The target is a MerR family transcriptional regulator from Hyphomicrobiales.

Target sequence: MKLVSPGEAAANTNDIPNDAGEDLVRIGEMAKKYGVTLRTLRFYEDKGLLNPQRDGSTRLYTRRDRARLKLILLGRKVGFSLRDVKQMMDLYDPTGSNTKQLRLALDKSEKQLTRLQKQRALIEDAINELSGSMAAVRQMLAERSAPQASAAS

Starting minibinder: MTEEEAEENFQELKEISLEEGGPEAKEAVELAEKLADNPKSRLYLLVLLLFAFGAFSEKAYKARKAAQ

Here is the predicted structure of the unmutated complex.
């Protein structure tokens, strides 16, 4: 397989690196490479986020499909919901200005920031409440564990 | 995510974007590298700009194909 130059890589075995097969991977390798389940990949296909090629019953993912999946996963990781990711991935401005697209992305980012700040405040409140209770219990234990025998006794 | 993981993710996304994303992805990569100075911010900015510029938009891909 390594003997086939890039311009001569027409007869490829799928899943094998370093030939024309590098452009296509199967659903199992796709899932393994990106740490997702087969169910997730089928779900993204059902939602129109991925559009793999078909060879009979076999799904084949191009490099563009892998780029789209990587972008989806990283968008989720930075805090966008899947609905937000789909909405943003469906945008296209043929004029190229992208002002509305940038404003939408900014608006969604601001909403996510606000949600995270609220979540942090709730967690901080819970931490303070627990810490206070623990301090009270520690004090109670110290009082009950204090030596009862008087040195003068 | 660690800074090392962020840098690895950035380089991978950059490579695929430059190969598959066309002019919109090239601009997104340039701006992310210009405007963000640490690995995590750079990755997050690249993701945001790829979305905003429609670099991997299915509508953009179909529109370009229909024009051919």
């Amino acid at each position: 397989m390594k003997l086939v130059s890039p311009g001569e890589a027409a007869a490829n075995t799928n899943d094998i690196p370093n030939d024309a097969g590098e452009d296509l991977v199967r659903i199992g390798e796709m899932a393994k490479k990106y740490g997702v389940t087969l169910r997730t990949l089928r779900f993204y296909e059902d939602k129109g986020l991925l559009n793999p090629q078909r060879d009979g019953s076999t799904r084949l993912y191009t490099r563009r499909d892998r780029a789209r999946l990587k972008l989806i996963l990283l968008g989720r990781k930075v805090g966008f919901s899947l609905r937000d990711v789909k909405q943003m991935m469906d945008l296209y401005d043929p004029t190229g200005s992208n002002t509305k697209q940038l404003r939408l992305a900014l608006d969604k980012s601001e909403k996510q920031l606000t949600r995270l700040q609220k979540q942090r405040a709730l967690i901080e409140d819970a931490i303070n409440e627990l810490s206070g209770s623990m301090a009270a219990v520690r004090q109670m234990l110290a009082e009950r564990s204090a030596p009862q025998a008087s040195a003068a006794s | 995510m660690t800074e090392e993981e962020a840098e690895e993710n950035f380089q991978e996304l950059k490579e695929i974007s430059l190969e598959e994303g066309g002019p919109e992805a090239k601009e997104a990569v340039e701006l992310a590298e210009k405007l963000a100075d640490n690995p995590k911010s750079r990755l997050y900015l690249l993701v945001l700009l790829l979305f905003a510029f429609g670099a991997f938009s299915e509508k953009a891909y179909k529109a370009r194909k229909a024009a051919q």

All structures and outcomes here are computed predictions, plausible but untested by experiment.

## Variant 1: F53E

F53E, in the binder's third helix, is predicted to destabilize the complex severely. F53 rests against the target's N98 and L102, whereas the variant cannot be placed on the target with confidence. A charged carboxylate is probably a poor substitute for a ring that covers a leucine.

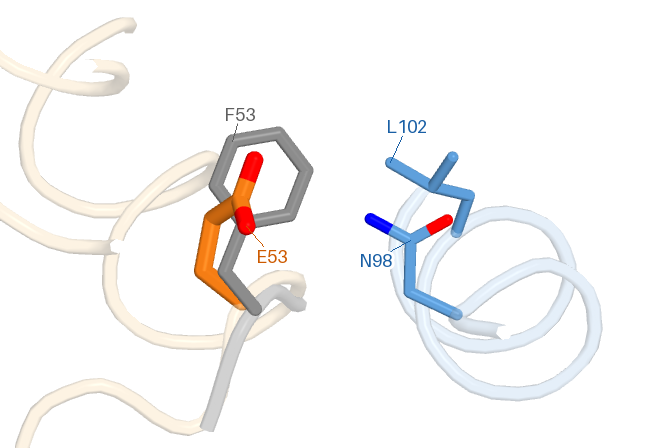
F53E beside target N98 and L102, with the old side chain gray, the new one orange and target residues blue. Here and below, any dashes link polar atoms that lie close in one sampled model; a bond that most other predictions lack is treated as absent in the text.

## Variant 2: A60L

In helix 4, A60L is predicted to diminish binding. Both alanine and leucine touch the target's Y92, so the added bulk finds no new partner. Although helix 1 gains contacts with target K70 and L74, the small side chain seems to fit better here.

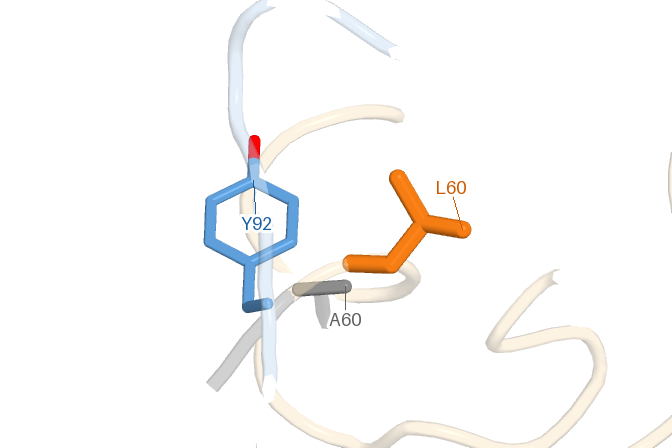
A60L with target Y92.

## Variant 3: L49P

L49P, in helix 3, is predicted to destabilize the complex. L49 only grazes the target's L102, and proline makes no lasting contact. Lacking an amide hydrogen, proline may distort the helix, which would fit the neighboring L48 losing touch with target F80.

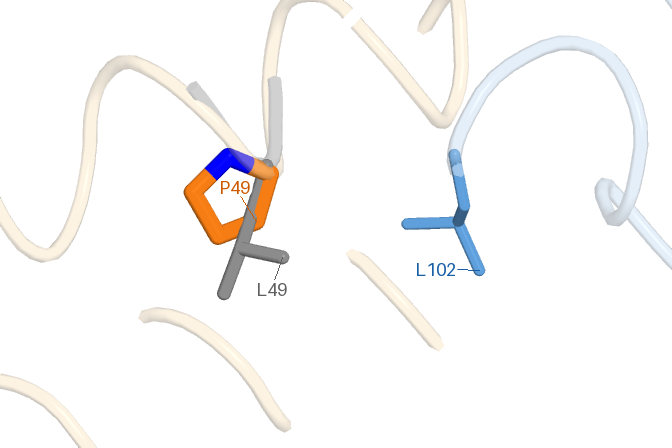
L49P near target L102.

## Variant 4: F56W

With F56W, in the loop after helix 3, predicted binding diminishes. F56 lies against the target's A67, R68 and L71 and forms a backbone hydrogen bond with R68. Tryptophan keeps that bond and adds one to target R64, but rests against R64 in place of R68. The larger ring may sit less comfortably.

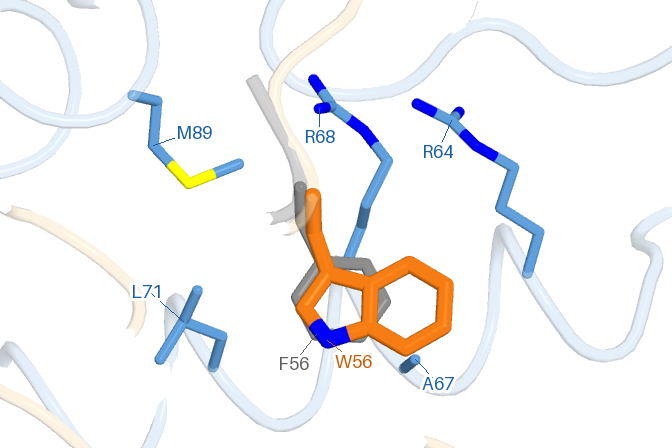
F56W among target R64, A67, R68, L71 and M89.

## Variant 5: K40Y

K40Y, early in helix 3, is predicted to stabilize the complex and becomes the baseline. Neither side chain touches the target consistently, so the effect is probably indirect. The binder's L13, L43 and Y44 gain contacts with the target's hydrophobic L74, V78 and F80, respectively, although some contacts farther along the binder disappear.

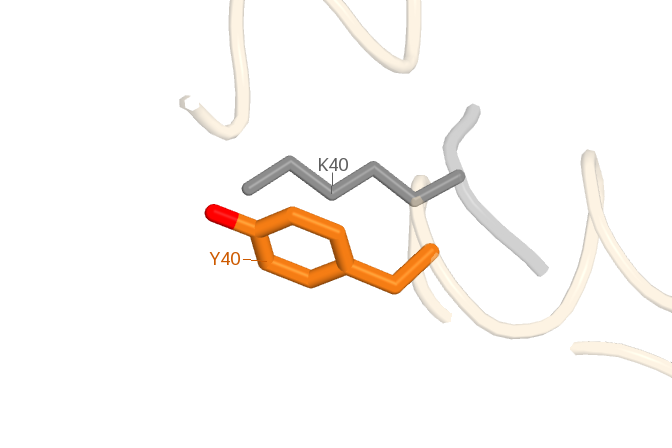
K40Y, with no target residue close enough to be drawn.

## Variant 6: L48P

L48P is predicted to diminish binding sharply. From the middle of helix 3, leucine reaches the target's A105; proline touches target F80 instead, while the binder's Y44 loses it. As at position 49, proline probably disturbs the helix that presents these side chains.

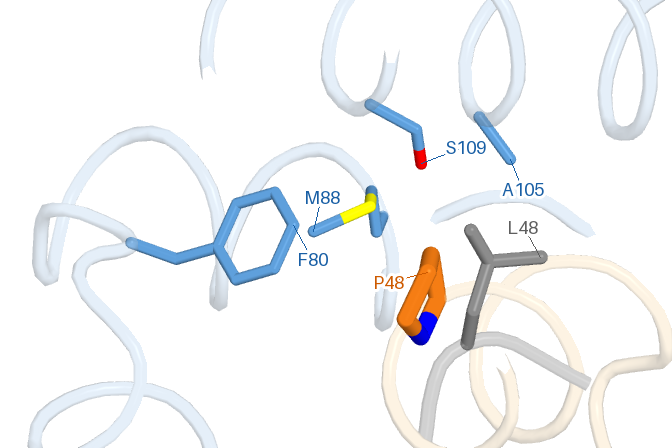
L48P with target F80, M88, A105 and S109.

## Variant 7: K59E

K59E, near the start of helix 4, is predicted to boost binding greatly and joins K40Y in the baseline. Both side chains lie against the target's Y92. The gains appear elsewhere: the binder's E24 and Y44 form hydrogen bonds with target Y92 and Q112, respectively, and F53 regains target N98. Glutamate may suit the start of a helix, or a target surface bearing R64 and R68, but it forms no salt bridge itself.

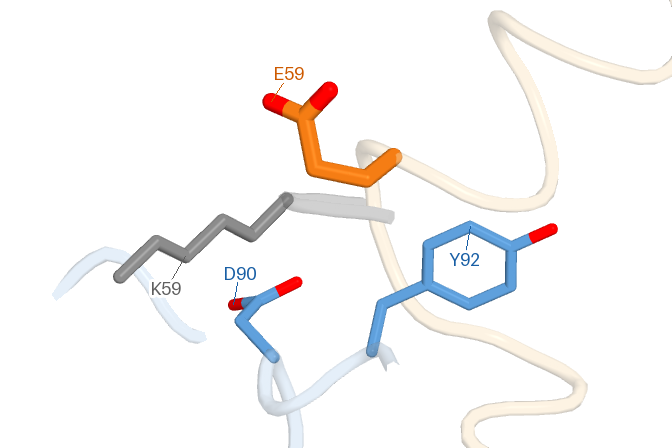
K59E beside target D90 and Y92.

## Variant 8: Y61E

For Y61E, also in helix 4, the prediction is a strongly destabilized complex. Tyrosine lies against the target's R64; glutamate keeps that contact and adds a salt bridge, while the binder's E24 loses its bond to target Y92. An aromatic face may serve this arginine better than an opposite charge does.

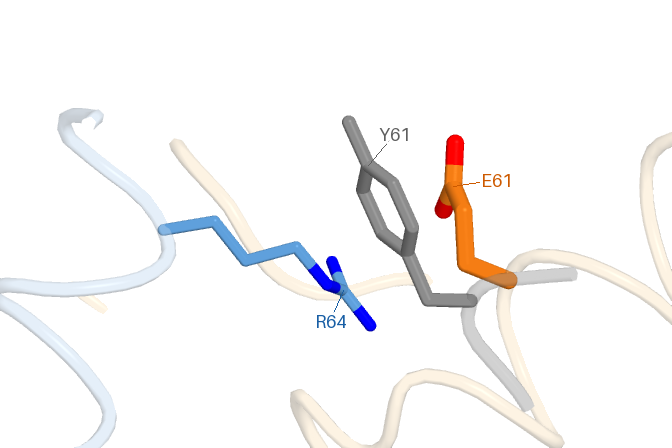
Y61E with target R64.

## Variant 9: F51Y

F51Y adds a hydroxyl in helix 3 and is predicted to diminish binding greatly. F51 nestles among the target's L71, V85, M88 and M89. Tyrosine also reaches target G75 and F80 and forms a hydrogen bond with the backbone of L71. That bond probably cannot repay the cost of burying a polar group in so greasy a pocket.

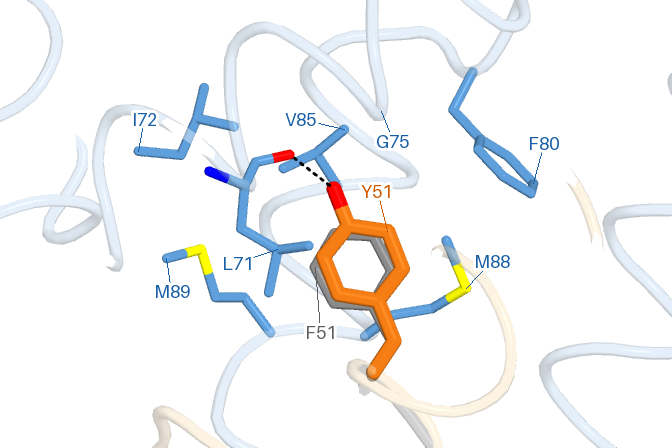
F51Y among target L71, I72, G75, F80, V85, M88 and M89.

## Variant 10: E20D

Shortening an acidic side chain in helix 1, E20D is predicted to destabilize the complex markedly. E20 forms a salt bridge with the target's R63 and lies against R63 and A67. Aspartate keeps the bridge but trades the other contacts for one with target R64, suggesting that reach matters as well as charge.

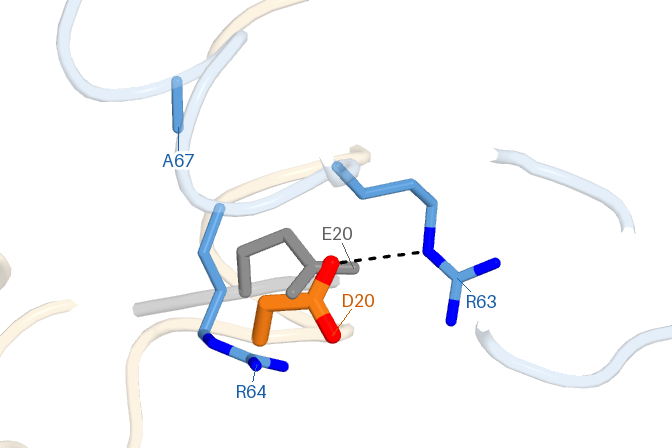
E20D with target R63, R64 and A67.

## Variant 11: F53I

F53I is predicted to diminish binding substantially. Isoleucine loses the ring's contact with the target's L102 and only brushes Y92 and N98. Together with F53E, this suggests that the position needs the length and flat surface of phenylalanine, which hydrophobicity alone does not supply.

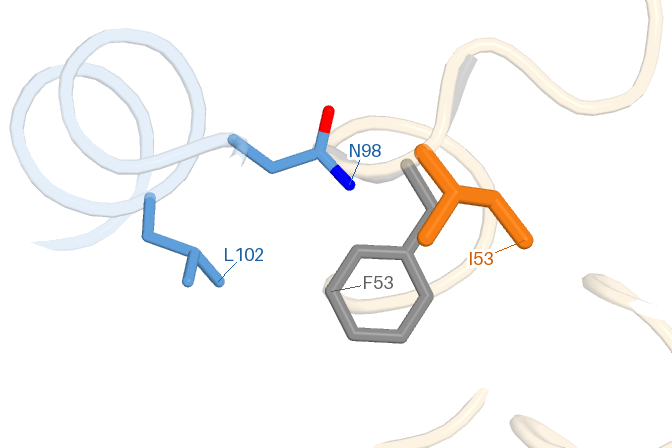
F53I beside target N98 and L102.

## Variant 12: L49W

The mutation L49W is predicted to destabilize the complex. Like leucine, tryptophan merely skims the target's L102. Contacts shift elsewhere, with the binder's E12 and I16 no longer resting on target K70, but they give no clear reason for the decline.

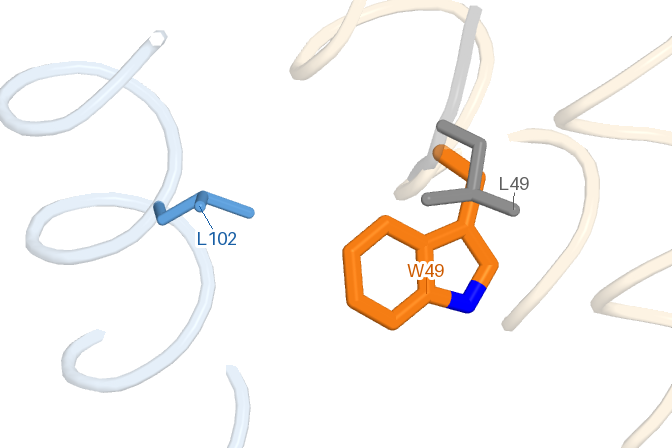
L49W near target L102.

## Variant 13: V47H

With V47H, in helix 3, binding is expected to diminish steeply. Valine fits against the target's L74, V78 and F80. Histidine keeps L74 and gains target L71, including a hydrogen bond to its backbone, but gives up V78 and F80. A larger, polar ring appears ill suited to this hydrophobic patch.

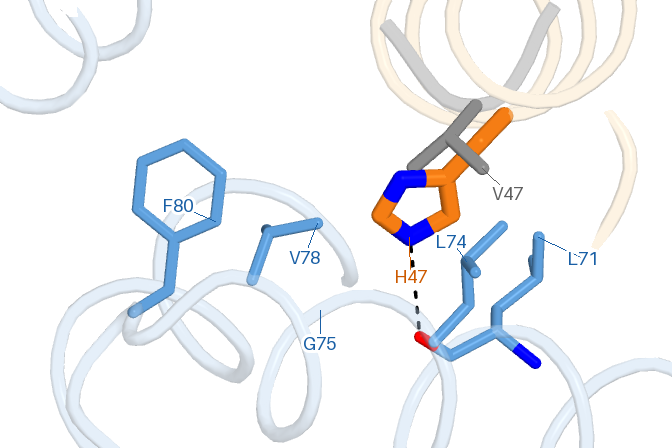
V47H among target L71, L74, G75, V78 and F80.

## Variant 14: A52Y

A52Y, late in helix 3, is predicted to destabilize the complex considerably. Alanine sits against the target's Q101 and L102. Tyrosine leaves L102 and extends to target M88, L91, L104 and A105, while the binder's Y44 loses its bond to target Q112. The bulky ring may wedge the surfaces out of their best fit.

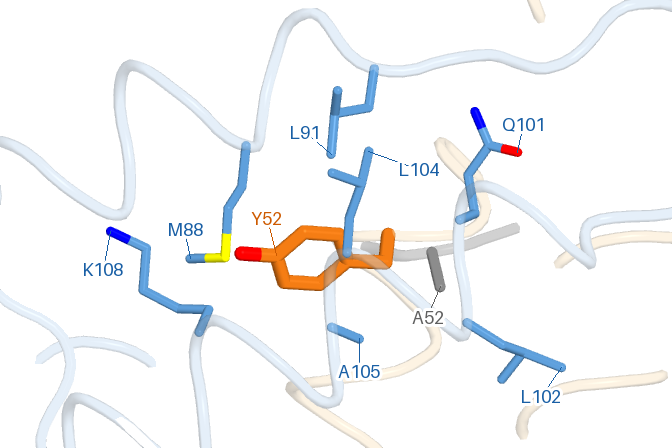
A52Y among target M88, L91, Q101, L102, L104, A105 and K108.

## Variant 15: E59I

E59I is predicted to diminish binding drastically. Glutamate lies against the target's Y92, but with isoleucine no reliable binding arrangement emerges. Since lysine also allowed one, this position may need a flexible, polar side chain.

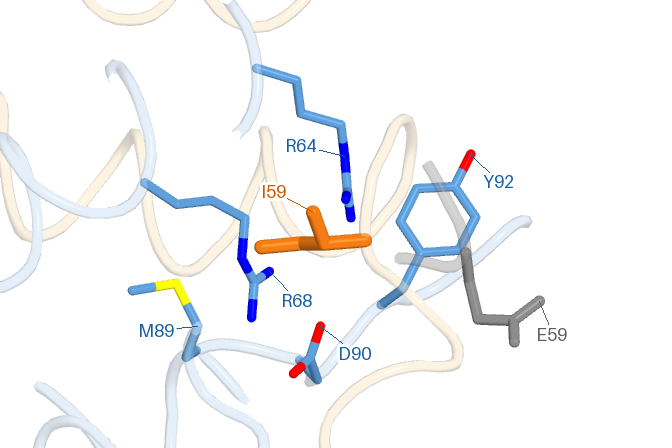
E59I laid onto the baseline's pose, with target R64, R68, M89, D90 and Y92.

## Variant 16: Y61W

Y61W is predicted to leave the stability of the complex about the same, so the baseline keeps tyrosine. Either ring rests against the target's R64. Set beside Y61E, this supports a preference for an aromatic face, which can stack with arginine's flat, charged end.

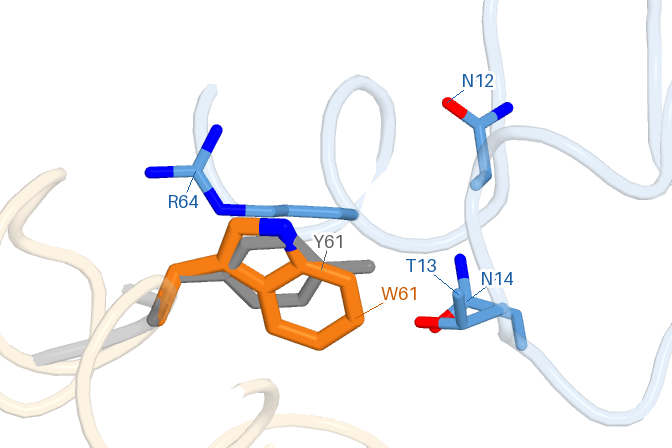
Y61W with target N12, T13, N14 and R64.

## Variant 17: Y44D

In helix 3, Y44D is predicted to destabilize the complex severely. Y44 covers the target's V78, F80 and S109 and forms hydrogen bonds with S109 and Q112. Aspartate retains only V78, and the binder shifts on the target. It is probably too short and too polar to span these partners.

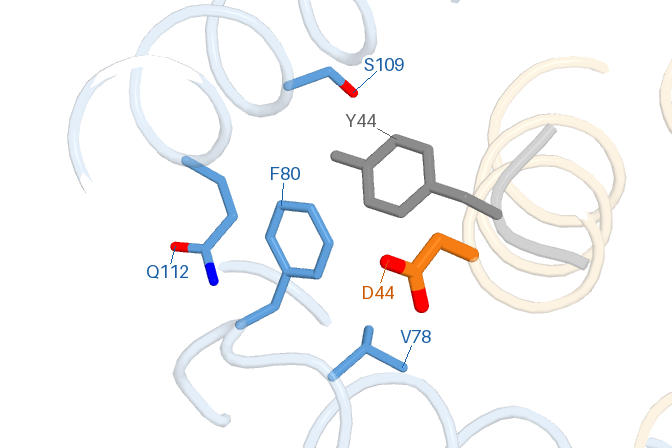
Y44D with target V78, F80, S109 and Q112.

## Variant 18: Y44Q

Y44Q is predicted to diminish binding heavily. Although longer than aspartate and uncharged, glutamine likewise keeps only the target's V78. Removing the charge is thus not enough: tyrosine seems to matter for its combination of a hydrophobic ring and a distant hydroxyl.

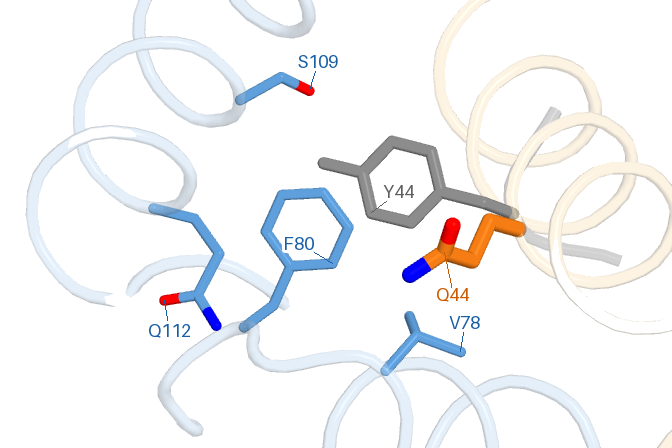
Y44Q with target V78, F80, S109 and Q112.

## What the predictions favor

The best design carries K40Y/K59E and is predicted to bind far more strongly than the starting one.

Final sequence: MTEEEAEENFQELKEISLEEGGPEAKEAVELAEKLADNPYSRLYLLVLLLFAFGAFSEEAYKARKAAQ

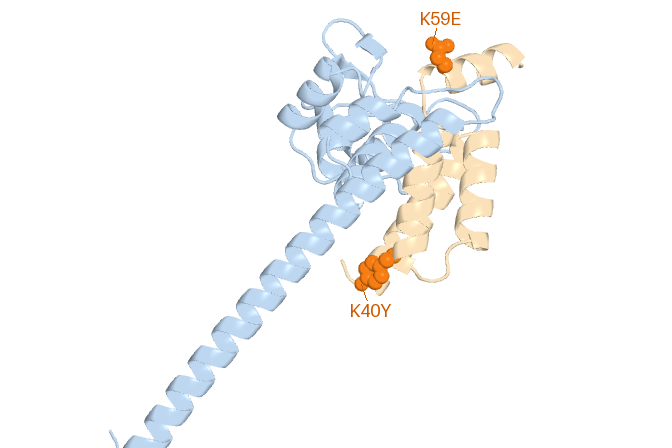
The final complex, with the target pale blue, the binder pale orange and the side chains that differ from the start as orange spheres.

Helix 3 carries the core of the interface, where the predictions favor closely fitted, largely nonpolar side chains. These are V47 against target L74, V78 and F80; F51 in the pocket of target L71, V85, M88 and M89; a small A52; and F53 over target L102. The binder's Y44 links the hydrophobic patch to target S109 and Q112, while L48 meets target A105.

Around this core, the predictions favor a long acidic E20 for target R63, F56 over target A67 and L71, E59 and a small A60 beside target Y92, and tyrosine or tryptophan at 61 against target R64. Y40 appears to help indirectly.

They disfavor proline within helix 3, polar groups at 47 and 51, extra bulk at 49, 52, 56 and 60, isoleucine at 59, and loss of the ring at 44, 53 or 61. A new hydrogen bond or salt bridge is no guarantee of better predicted binding when it comes at the expense of fit.